The target is a plasmid stabilization protein from Pseudomonadota: MKLVFSREARDDFVRLRTFIAEHDAAAAERIARALVQGIGRLTRHPRLGKRVAIAPEEFAPDEIRDWLVSAYVVRYLVLGDRVVVLRIWHEKEDRP

The starting design is a 92-residue minibinder: SEEEELKKDIREFIKFIKGQEKFMEENPKEFADEVYQKVINLLQEADEDSEEFATLLEILNAILDFLGGKISKEEFKEKLKEKIKELEELLQ

This is the structural model for those sequences.
Amino acid sequence: MKLVFSREARDDFVRLRTFIAEHDAAAAERIARALVQGIGRLTRHPRLGKRVAIAPEEFAPDEIRDWLVSAYVVRYLVLGDRVVVLRIWHEKEDRP
Amino acid sequence: SEEEELKKDIREFIKFIKGQEKFMEENPKEFADEVYQKVINLLQEADEDSEEFATLLEILNAILDFLGGKISKEEFKEKLKEKIKELEELLQ
Repeated sequence: MKLVFSREARDDFVRLRTFIAEHDAAAAERIARALVQGIGRLTRHPRLGKRVAIAPEEFAPDEIRDWLVSAYVVRYLVLGDRVVVLRIWHEKEDRP
Repeated sequence: SEEEELKKDIREFIKFIKGQEKFMEENPKEFADEVYQKVINLLQEADEDSEEFATLLEILNAILDFLGGKISKEEFKEKLKEKIKELEELLQ
């Protein structure tokens, strides 16, 4: 399957790297590798994540899921032959 | 083979980068955004223990650092040129 990041997910990744790199550059490198590898598993096994309950009339796809990679939640959807990463946040953050 | 497909895709990526110098100069953030998507998918093809993966990950980190304001446009350009040369050497 193909992997696509939304602009919001890319911005989330930038934010997470920037925050960590200010305190520990080696940790920032480890987390980037872990996210790339963990999100990569979704291209082989797209239904590993837990389904997210959303308002059905507003969002049609049944395939919105959350997947935990290290300490980070990856919200993604499965759309045809694509895994679309929607958001990424630290599990201690409040995200929608 | 998987190695041959990866090398073909890296050659296409290098050709794309080299053909986009004017776009990079005029629209550096839009360029970085396009390169981001390509690098993410190349990282899925590469063996995580390979030199190709390590080099591609450095490119990803440079993109994130540029978009996050940690490095300048000129620093991003120099880093990208350096890593493209490394990829070319790995393809030989």

The site combines a target strand, around Leu3 and Phe5, with helical surface that includes the hydrophobic Phe13, Val14 and Val36 and the charged Arg10, Arg17 and Arg33. The binder's second helix runs along the strand, while its third lies against the target's helices. Every structure and binding effect here is a computed prediction, and nothing has been measured. Each trial is compared with the incumbent, the best design up to that point.

## Trial 1: position 43

The swap p.Leu43Tyr scores far below the starting design. The binder's Leu43, in the second helix, rests against target Val36. With tyrosine the pose shifts, and the new residue meets target Leu77, Leu79, Arg82 and Val84 instead, while other binder contacts with target Leu3, Phe13 and Arg33 disappear. The ring is probably too large for the original seat.

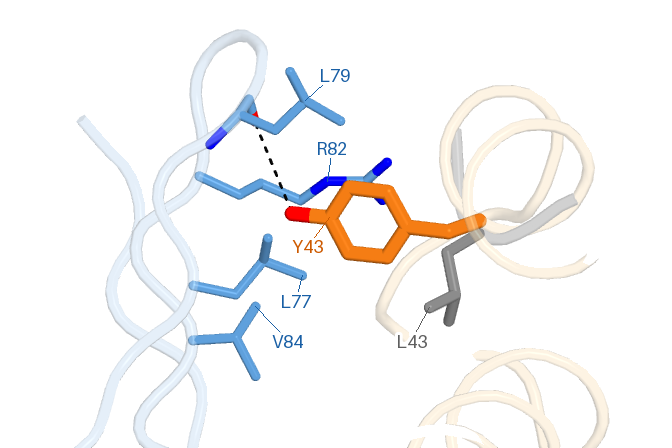
The p.Leu43Tyr swap near target Leu77, Leu79, Arg82 and Val84 (blue), with the old side chain (gray) overlaid on the new pose and the new one in orange. These views use one predicted model apiece and draw its polar contacts as dashes; a bond that most other predictions lack is treated as absent in the text.

## Trial 2: position 64

In the third helix, p.Leu64Trp is predicted to be very harmful. The leucine nestles among target Phe13, Val14 and Arg17. Tryptophan yields no reliable placement of the binder, so there are no new contacts to interpret, though crowding by the bulky indole is a reasonable guess.

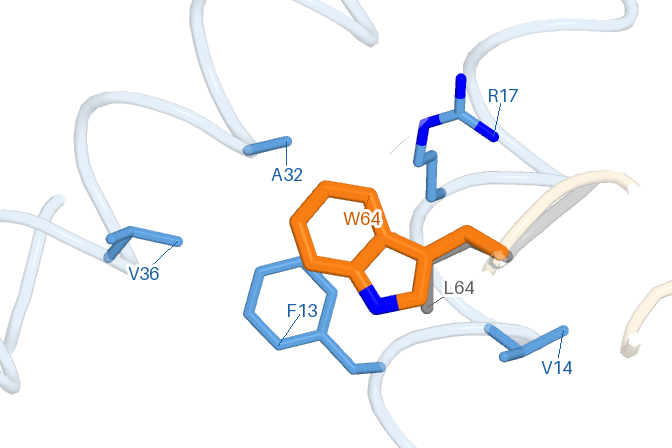
The p.Leu64Trp swap with target Phe13, Val14 and Arg17.

## Trial 3: position 41

The swap p.Asn41His is predicted to be harmless, but no improvement. The binder's Asn41, in the second helix, touches target Leu3 and hydrogen-bonds to its backbone. Histidine makes no lasting contact, which suggests that this bond contributes little.

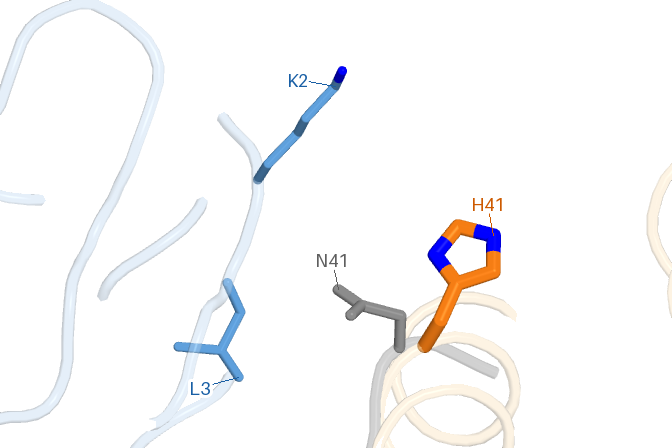
The p.Asn41His swap with target Lys2 and Leu3.

## Trial 4: positions 58 and 70

With p.Glu58Gln + p.Lys70Arg, the design is predicted to bind more tightly and becomes the incumbent. Binder position 58, in the third helix, has no persistent target contact either way, although the swap removes a negative charge. In the loop after that helix, Lys70 lies against target Thr18. Arginine keeps that contact and reaches target Ala21, hydrogen-bonding to its backbone, but also brings its positive charge near target Arg17.

Elsewhere, binder Phe53 lets go of target Val36, binder Leu60 leaves target Phe13, and binder Asn61 loses its hydrogen bond to target Glu29. Arginine's extra reach might explain the gain, but the credit belongs to the pair.

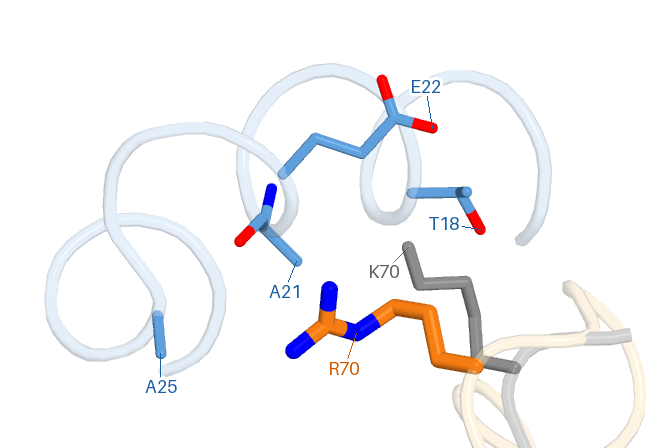
The p.Lys70Arg swap with target Thr18, Ala21, Glu22 and Ala25.

## Trial 5: position 37

The swap p.Gln37Phe scores level with the incumbent and is not kept. From the second helix, the binder's glutamine hydrogen-bonds to the backbone of target Phe5. Phenylalanine's ring cannot do that and finds no stable contact of its own, so this bond to the strand also looks dispensable.

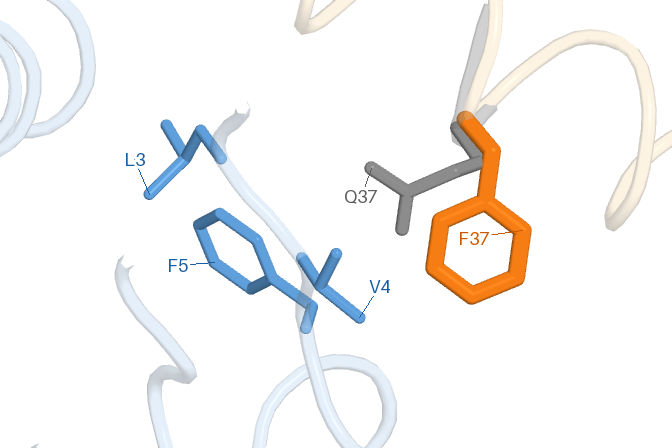
The p.Gln37Phe swap with target Leu3, Val4 and Phe5.

## Trial 6: position 36

The swap p.Tyr36Phe is predicted to stabilize the complex, and it joins the two earlier swaps in the incumbent. Both rings sit in the second helix against target Phe5, Arg10 and Phe13, and the neighboring binder Gln37 now regains its packing on target Phe5. The tyrosine hydroxyl has no hydrogen bond to the target, so removing it plausibly spares the cost of burying an unpaired polar group in a largely hydrophobic spot.

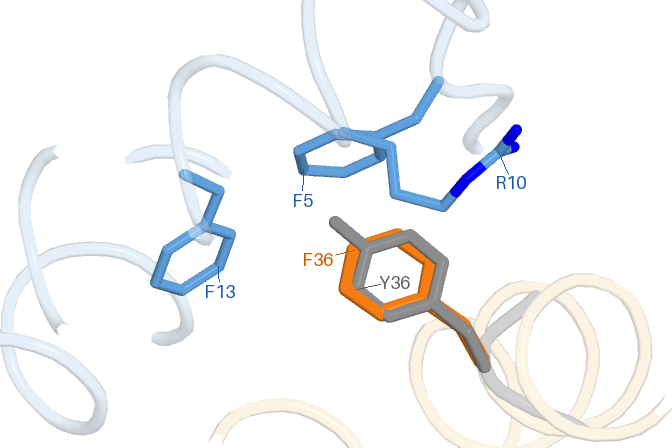
The p.Tyr36Phe swap with target Phe5, Arg10 and Phe13.

## Trial 7: positions 48 and 70

Together, p.Glu48Asp + p.Arg70Gln leave predicted binding essentially unchanged, and the incumbent stays. Binder position 48, in the loop between the second and third helices, keeps its backbone hydrogen bond to target Arg33 and trades packing on target Gln37 for a hydrogen bond to it. Binder Gln70 still touches target Ala21 but gives up the bond to its backbone and the contact with target Thr18. Relief of the repulsion from target Arg17 may offset those losses.

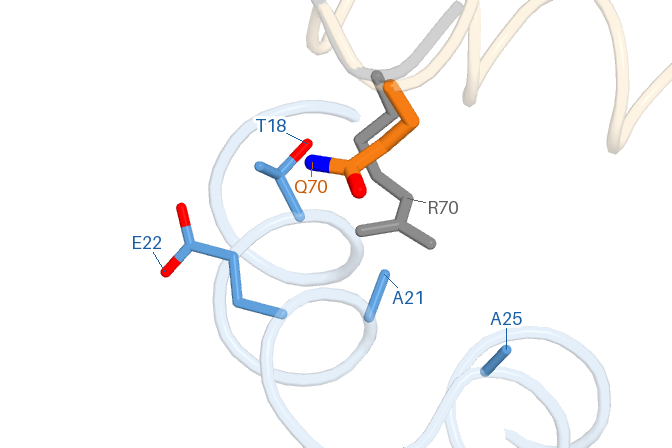
The p.Arg70Gln swap with target Thr18, Ala21, Glu22 and Ala25.

## Trial 8: positions 48 and 65

The pair p.Glu48Lys + p.Asp65Ile scores about the same as the incumbent and is dropped. Binder Lys48 only grazes target Arg33 and Gln37, which the glutamate engaged. In the third helix, Ile65 replaces a salt bridge to target Arg17 with simple packing. Binder Asn61 loses its hold on target Arg17 and Glu29, while binder Leu67 picks up target Arg10. The design apparently depends little on these polar contacts.

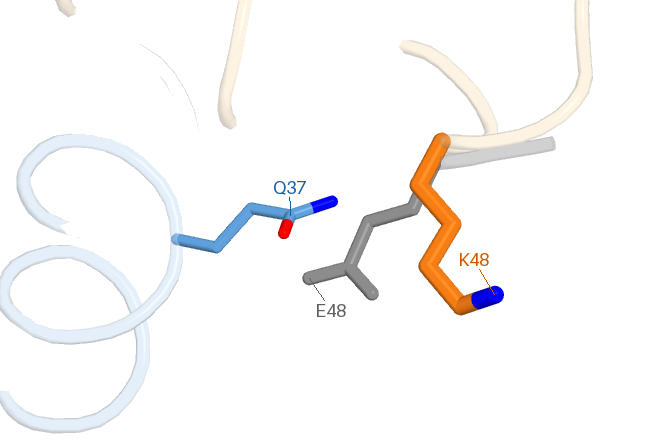
The p.Glu48Lys swap with target Gln37.

## Trial 9: positions 40 and 61

Predicted binding holds steady with p.Ile40Phe + p.Asn61Leu, so neither is adopted. In the second helix, Phe40 keeps the isoleucine's contacts with target Leu3 and Phe5 and extends to target Val36 and Ile39. In the third, Leu61 still lies against target Arg17 and Glu29 but cannot hydrogen-bond to the arginine. Several contacts along the target strand are lost or rearranged. There seems to be room for a ring at binder position 40, though the wider contact brings no net gain in this pairing.

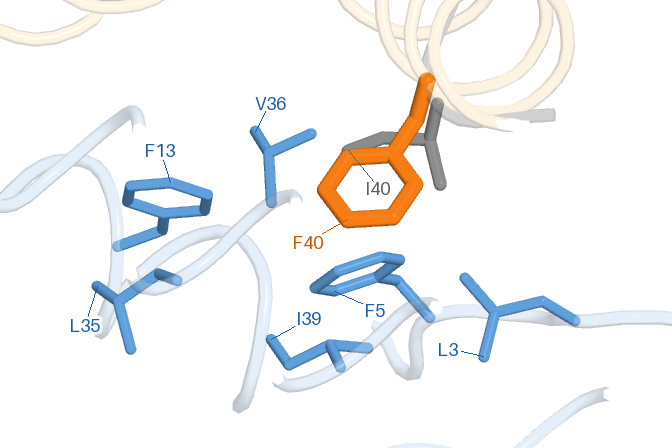
The p.Ile40Phe swap with target Leu3, Phe5, Val36 and Ile39.

## Trial 10: position 70

On its own, p.Arg70Leu is predicted to be harmless, without displacing the incumbent. Leucine retains only the contact with target Thr18, shedding both the interaction with target Ala21 and the like-charge approach to target Arg17. As with glutamine, loss and relief may cancel. This argues against reading the gain in trial 4 as simply the work of arginine's hydrogen bond.

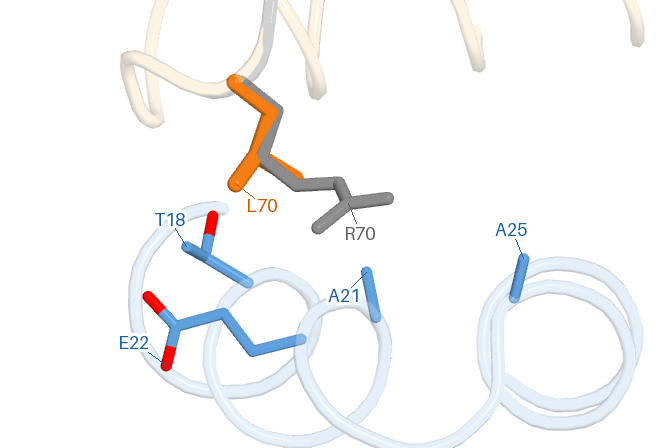
The p.Arg70Leu swap with target Thr18, Ala21, Glu22 and Ala25.

## Trial 11: position 37

The swap p.Gln37Glu makes no appreciable difference to the prediction and is set aside. Glutamate, nearly the same shape as glutamine, preserves the hydrogen bond to the backbone of target Phe5, while its packing moves from that residue to target Val4. With an amide, an acid and an aromatic ring all tolerated, this binder position looks permissive.

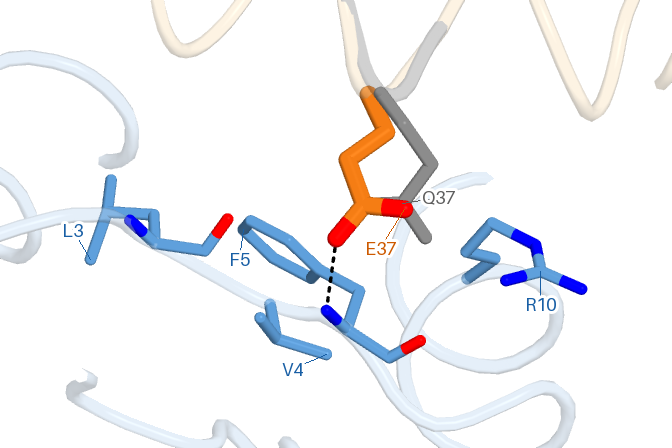
The p.Gln37Glu swap with target Leu3, Val4, Phe5 and Arg10.

## Trial 12: position 44

With p.Gln44Leu, the design scores on a par with the incumbent, which stands. The glutamine, late in the second helix, leans on target Leu3. Leucine does too and adds target Gly40. A nonpolar side chain suits those neighbors, but the extra contact is perhaps too peripheral to matter.

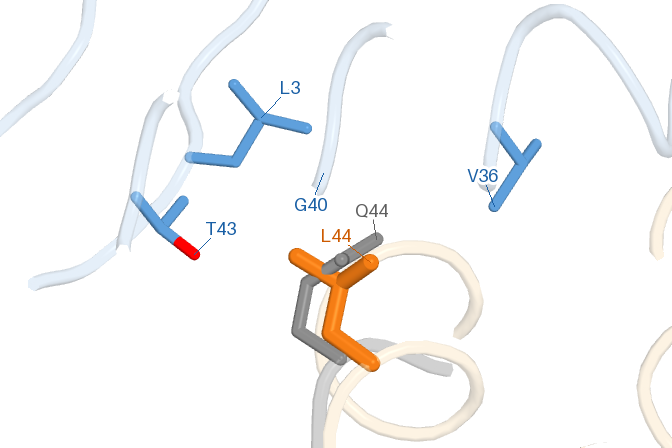
The p.Gln44Leu swap with target Leu3, Val36, Gly40 and Thr43.

## Trial 13: position 36

The swap p.Phe36Lys is predicted to destabilize the complex severely. The ring's contacts with target Phe5, Arg10 and Phe13 vanish, and the binder adopts a different pose in which the lysine touches target Pro61. Staying put would place a positive charge between aromatic rings and beside an arginine, which is probably too costly. That fits the preference for phenylalanine over tyrosine: this spot appears to favor a nonpolar occupant.

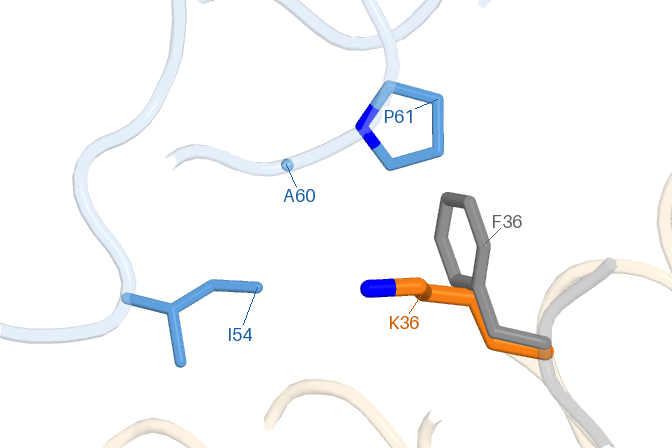
The p.Phe36Lys swap near target Ile54, Ala60 and Pro61, with the old binder overlaid on the new pose.

## Trial 14: positions 41 and 61

The combination p.Asn41Phe + p.Asn61Asp is predicted to be neutral and is not carried forward. Binder Phe41, like histidine earlier, loses the hold on target Leu3 and settles on nothing else. Binder Asp61 turns the hydrogen bond with target Arg17 into a salt bridge but sits close to the negative target Glu29. Between opposite charges, an acid may lose as much as it gains.

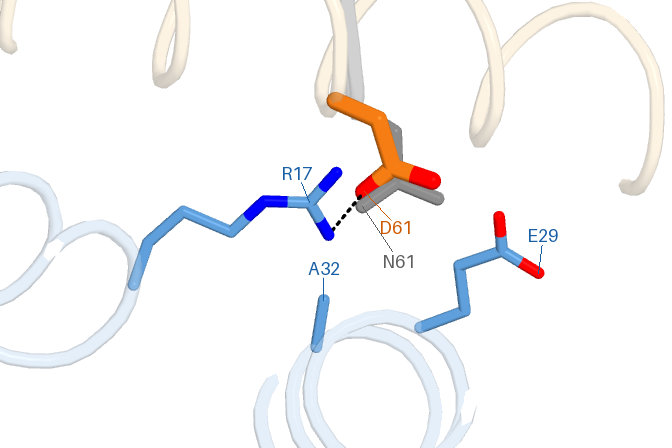
The p.Asn61Asp swap with target Arg17, Glu29 and Ala32.

## Trial 15: positions 33 and 48

The design with p.Asp33Tyr + p.Glu48Gly scores much like the incumbent and does not replace it. In the second helix, Tyr33 gives up the salt bridge to target Arg10 but spreads over target Arg7, Arg10 and Asp11, hydrogen-bonding to the last two. Binder Glu30 gains a salt bridge to target Arg7, which may compensate. Binder Gly48 loses target Gln37 yet keeps the bond to target Arg33, which comes from the binder's backbone and needs no side chain.

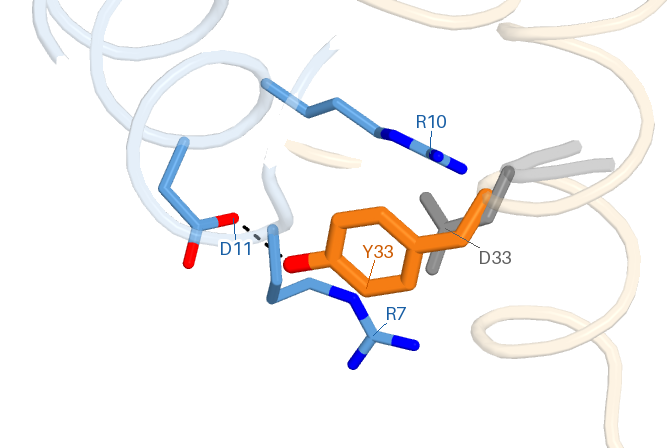
The p.Asp33Tyr swap with target Arg7, Arg10 and Asp11.

## Trial 16: position 64

With p.Leu64Tyr, the design is predicted to bind much more weakly. Tyrosine still touches target Phe13 and Arg17 but loses the leucine's contact with target Val14. Binder Asn61 also slips off target Glu29, and binder Arg70 off target Thr18. Taken with tryptophan, this suggests a space that fits leucine closely, where a large ring pushes the third helix out of place.

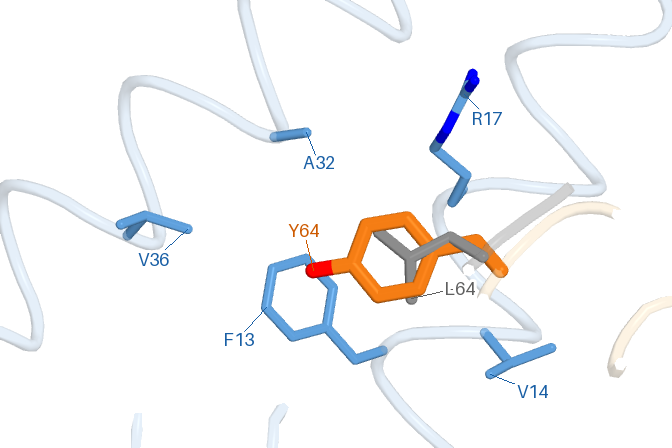
The p.Leu64Tyr swap with target Phe13, Val14 and Arg17.

## Trial 17: positions 61 and 68

The pair p.Asn61Tyr + p.Gly68Tyr scores far below the incumbent. Binder Tyr61 trades the hydrogen bond to target Arg17 for one to target Glu29 and reaches target Ala32. Further along the third helix, where Gly68 only brushed target Val14 and Thr18, tyrosine presses on Val14 and hydrogen-bonds to target Asp11. Meanwhile binder Leu64 loses target Arg17, and binder Leu67 loses target Val14.

The added bulk may pry the leucines away. Position 68 is a tempting suspect, since binder position 61 accepted leucine and aspartate in other pairs, but neither tyrosine is tested alone.

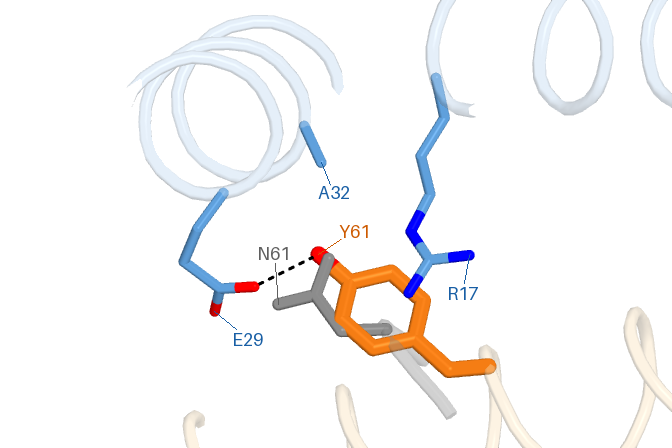
The p.Asn61Tyr swap with target Arg17, Glu29 and Ala32.

## Trial 18: position 57

The swap p.Leu57Glu leaves the predicted complex about as stable as before and is not kept. Like the leucine, the glutamate reaches from the third helix to lie along target Arg33, and it adds a salt bridge. However, binder Asn61, Leu64 and Arg70 lose packing on target Arg17, Val14 and Thr18 respectively, which may cancel any benefit.

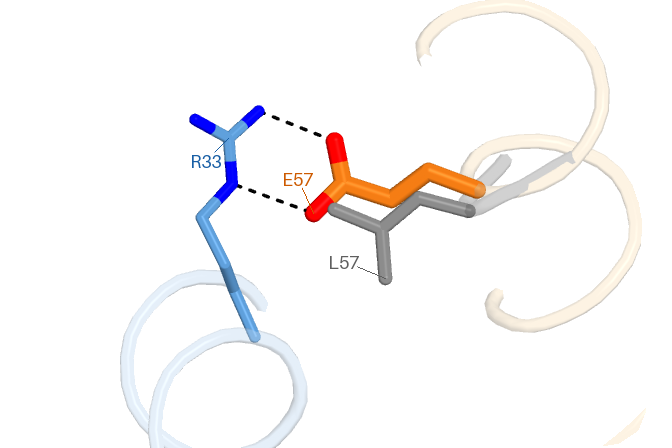
The p.Leu57Glu swap with target Arg33.

## What the target wants

The best design overall carries p.Tyr36Phe + p.Glu58Gln + p.Lys70Arg. It scores far above the start and has a confidently predicted interface.

Its sequence is: SEEEELKKDIREFIKFIKGQEKFMEENPKEFADEVFQKVINLLQEADEDSEEFATLLQILNAILDFLGGRISKEEFKEKLKEKIKELEELLQ

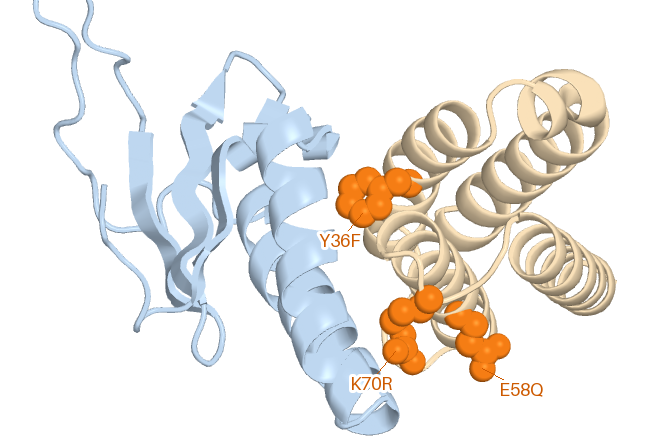
The final complex, with the target in pale blue, the binder in pale orange and the changed side chains as orange spheres.

The predictions favor well-fitted hydrophobic side chains at three binder positions. Position 36 does best with phenylalanine, set against target Phe5, Arg10 and Phe13. Position 43 favors leucine against target Val36, and position 64 favors leucine among target Phe13, Val14 and Arg17. Binder position 40 covers target Leu3 and Phe5 with isoleucine or, in one paired trial, phenylalanine.

The surrounding positions look more forgiving. Binder positions 33, 37, 41, 44, 48, 57, 61, 65 and 70 all accept substitutions, some tested only in pairs, and adding a salt bridge does not by itself promise tighter predicted binding. Binder Gln58 and Arg70 are favored together, although glutamine or leucine at 70 does about as well.

In the binder, the predictions argue against lysine at 36, tyrosine at 43, large aromatic rings at 64, and tyrosines at 61 and 68 together. They favor preserving the fit of the hydrophobic core over adding contacts around it.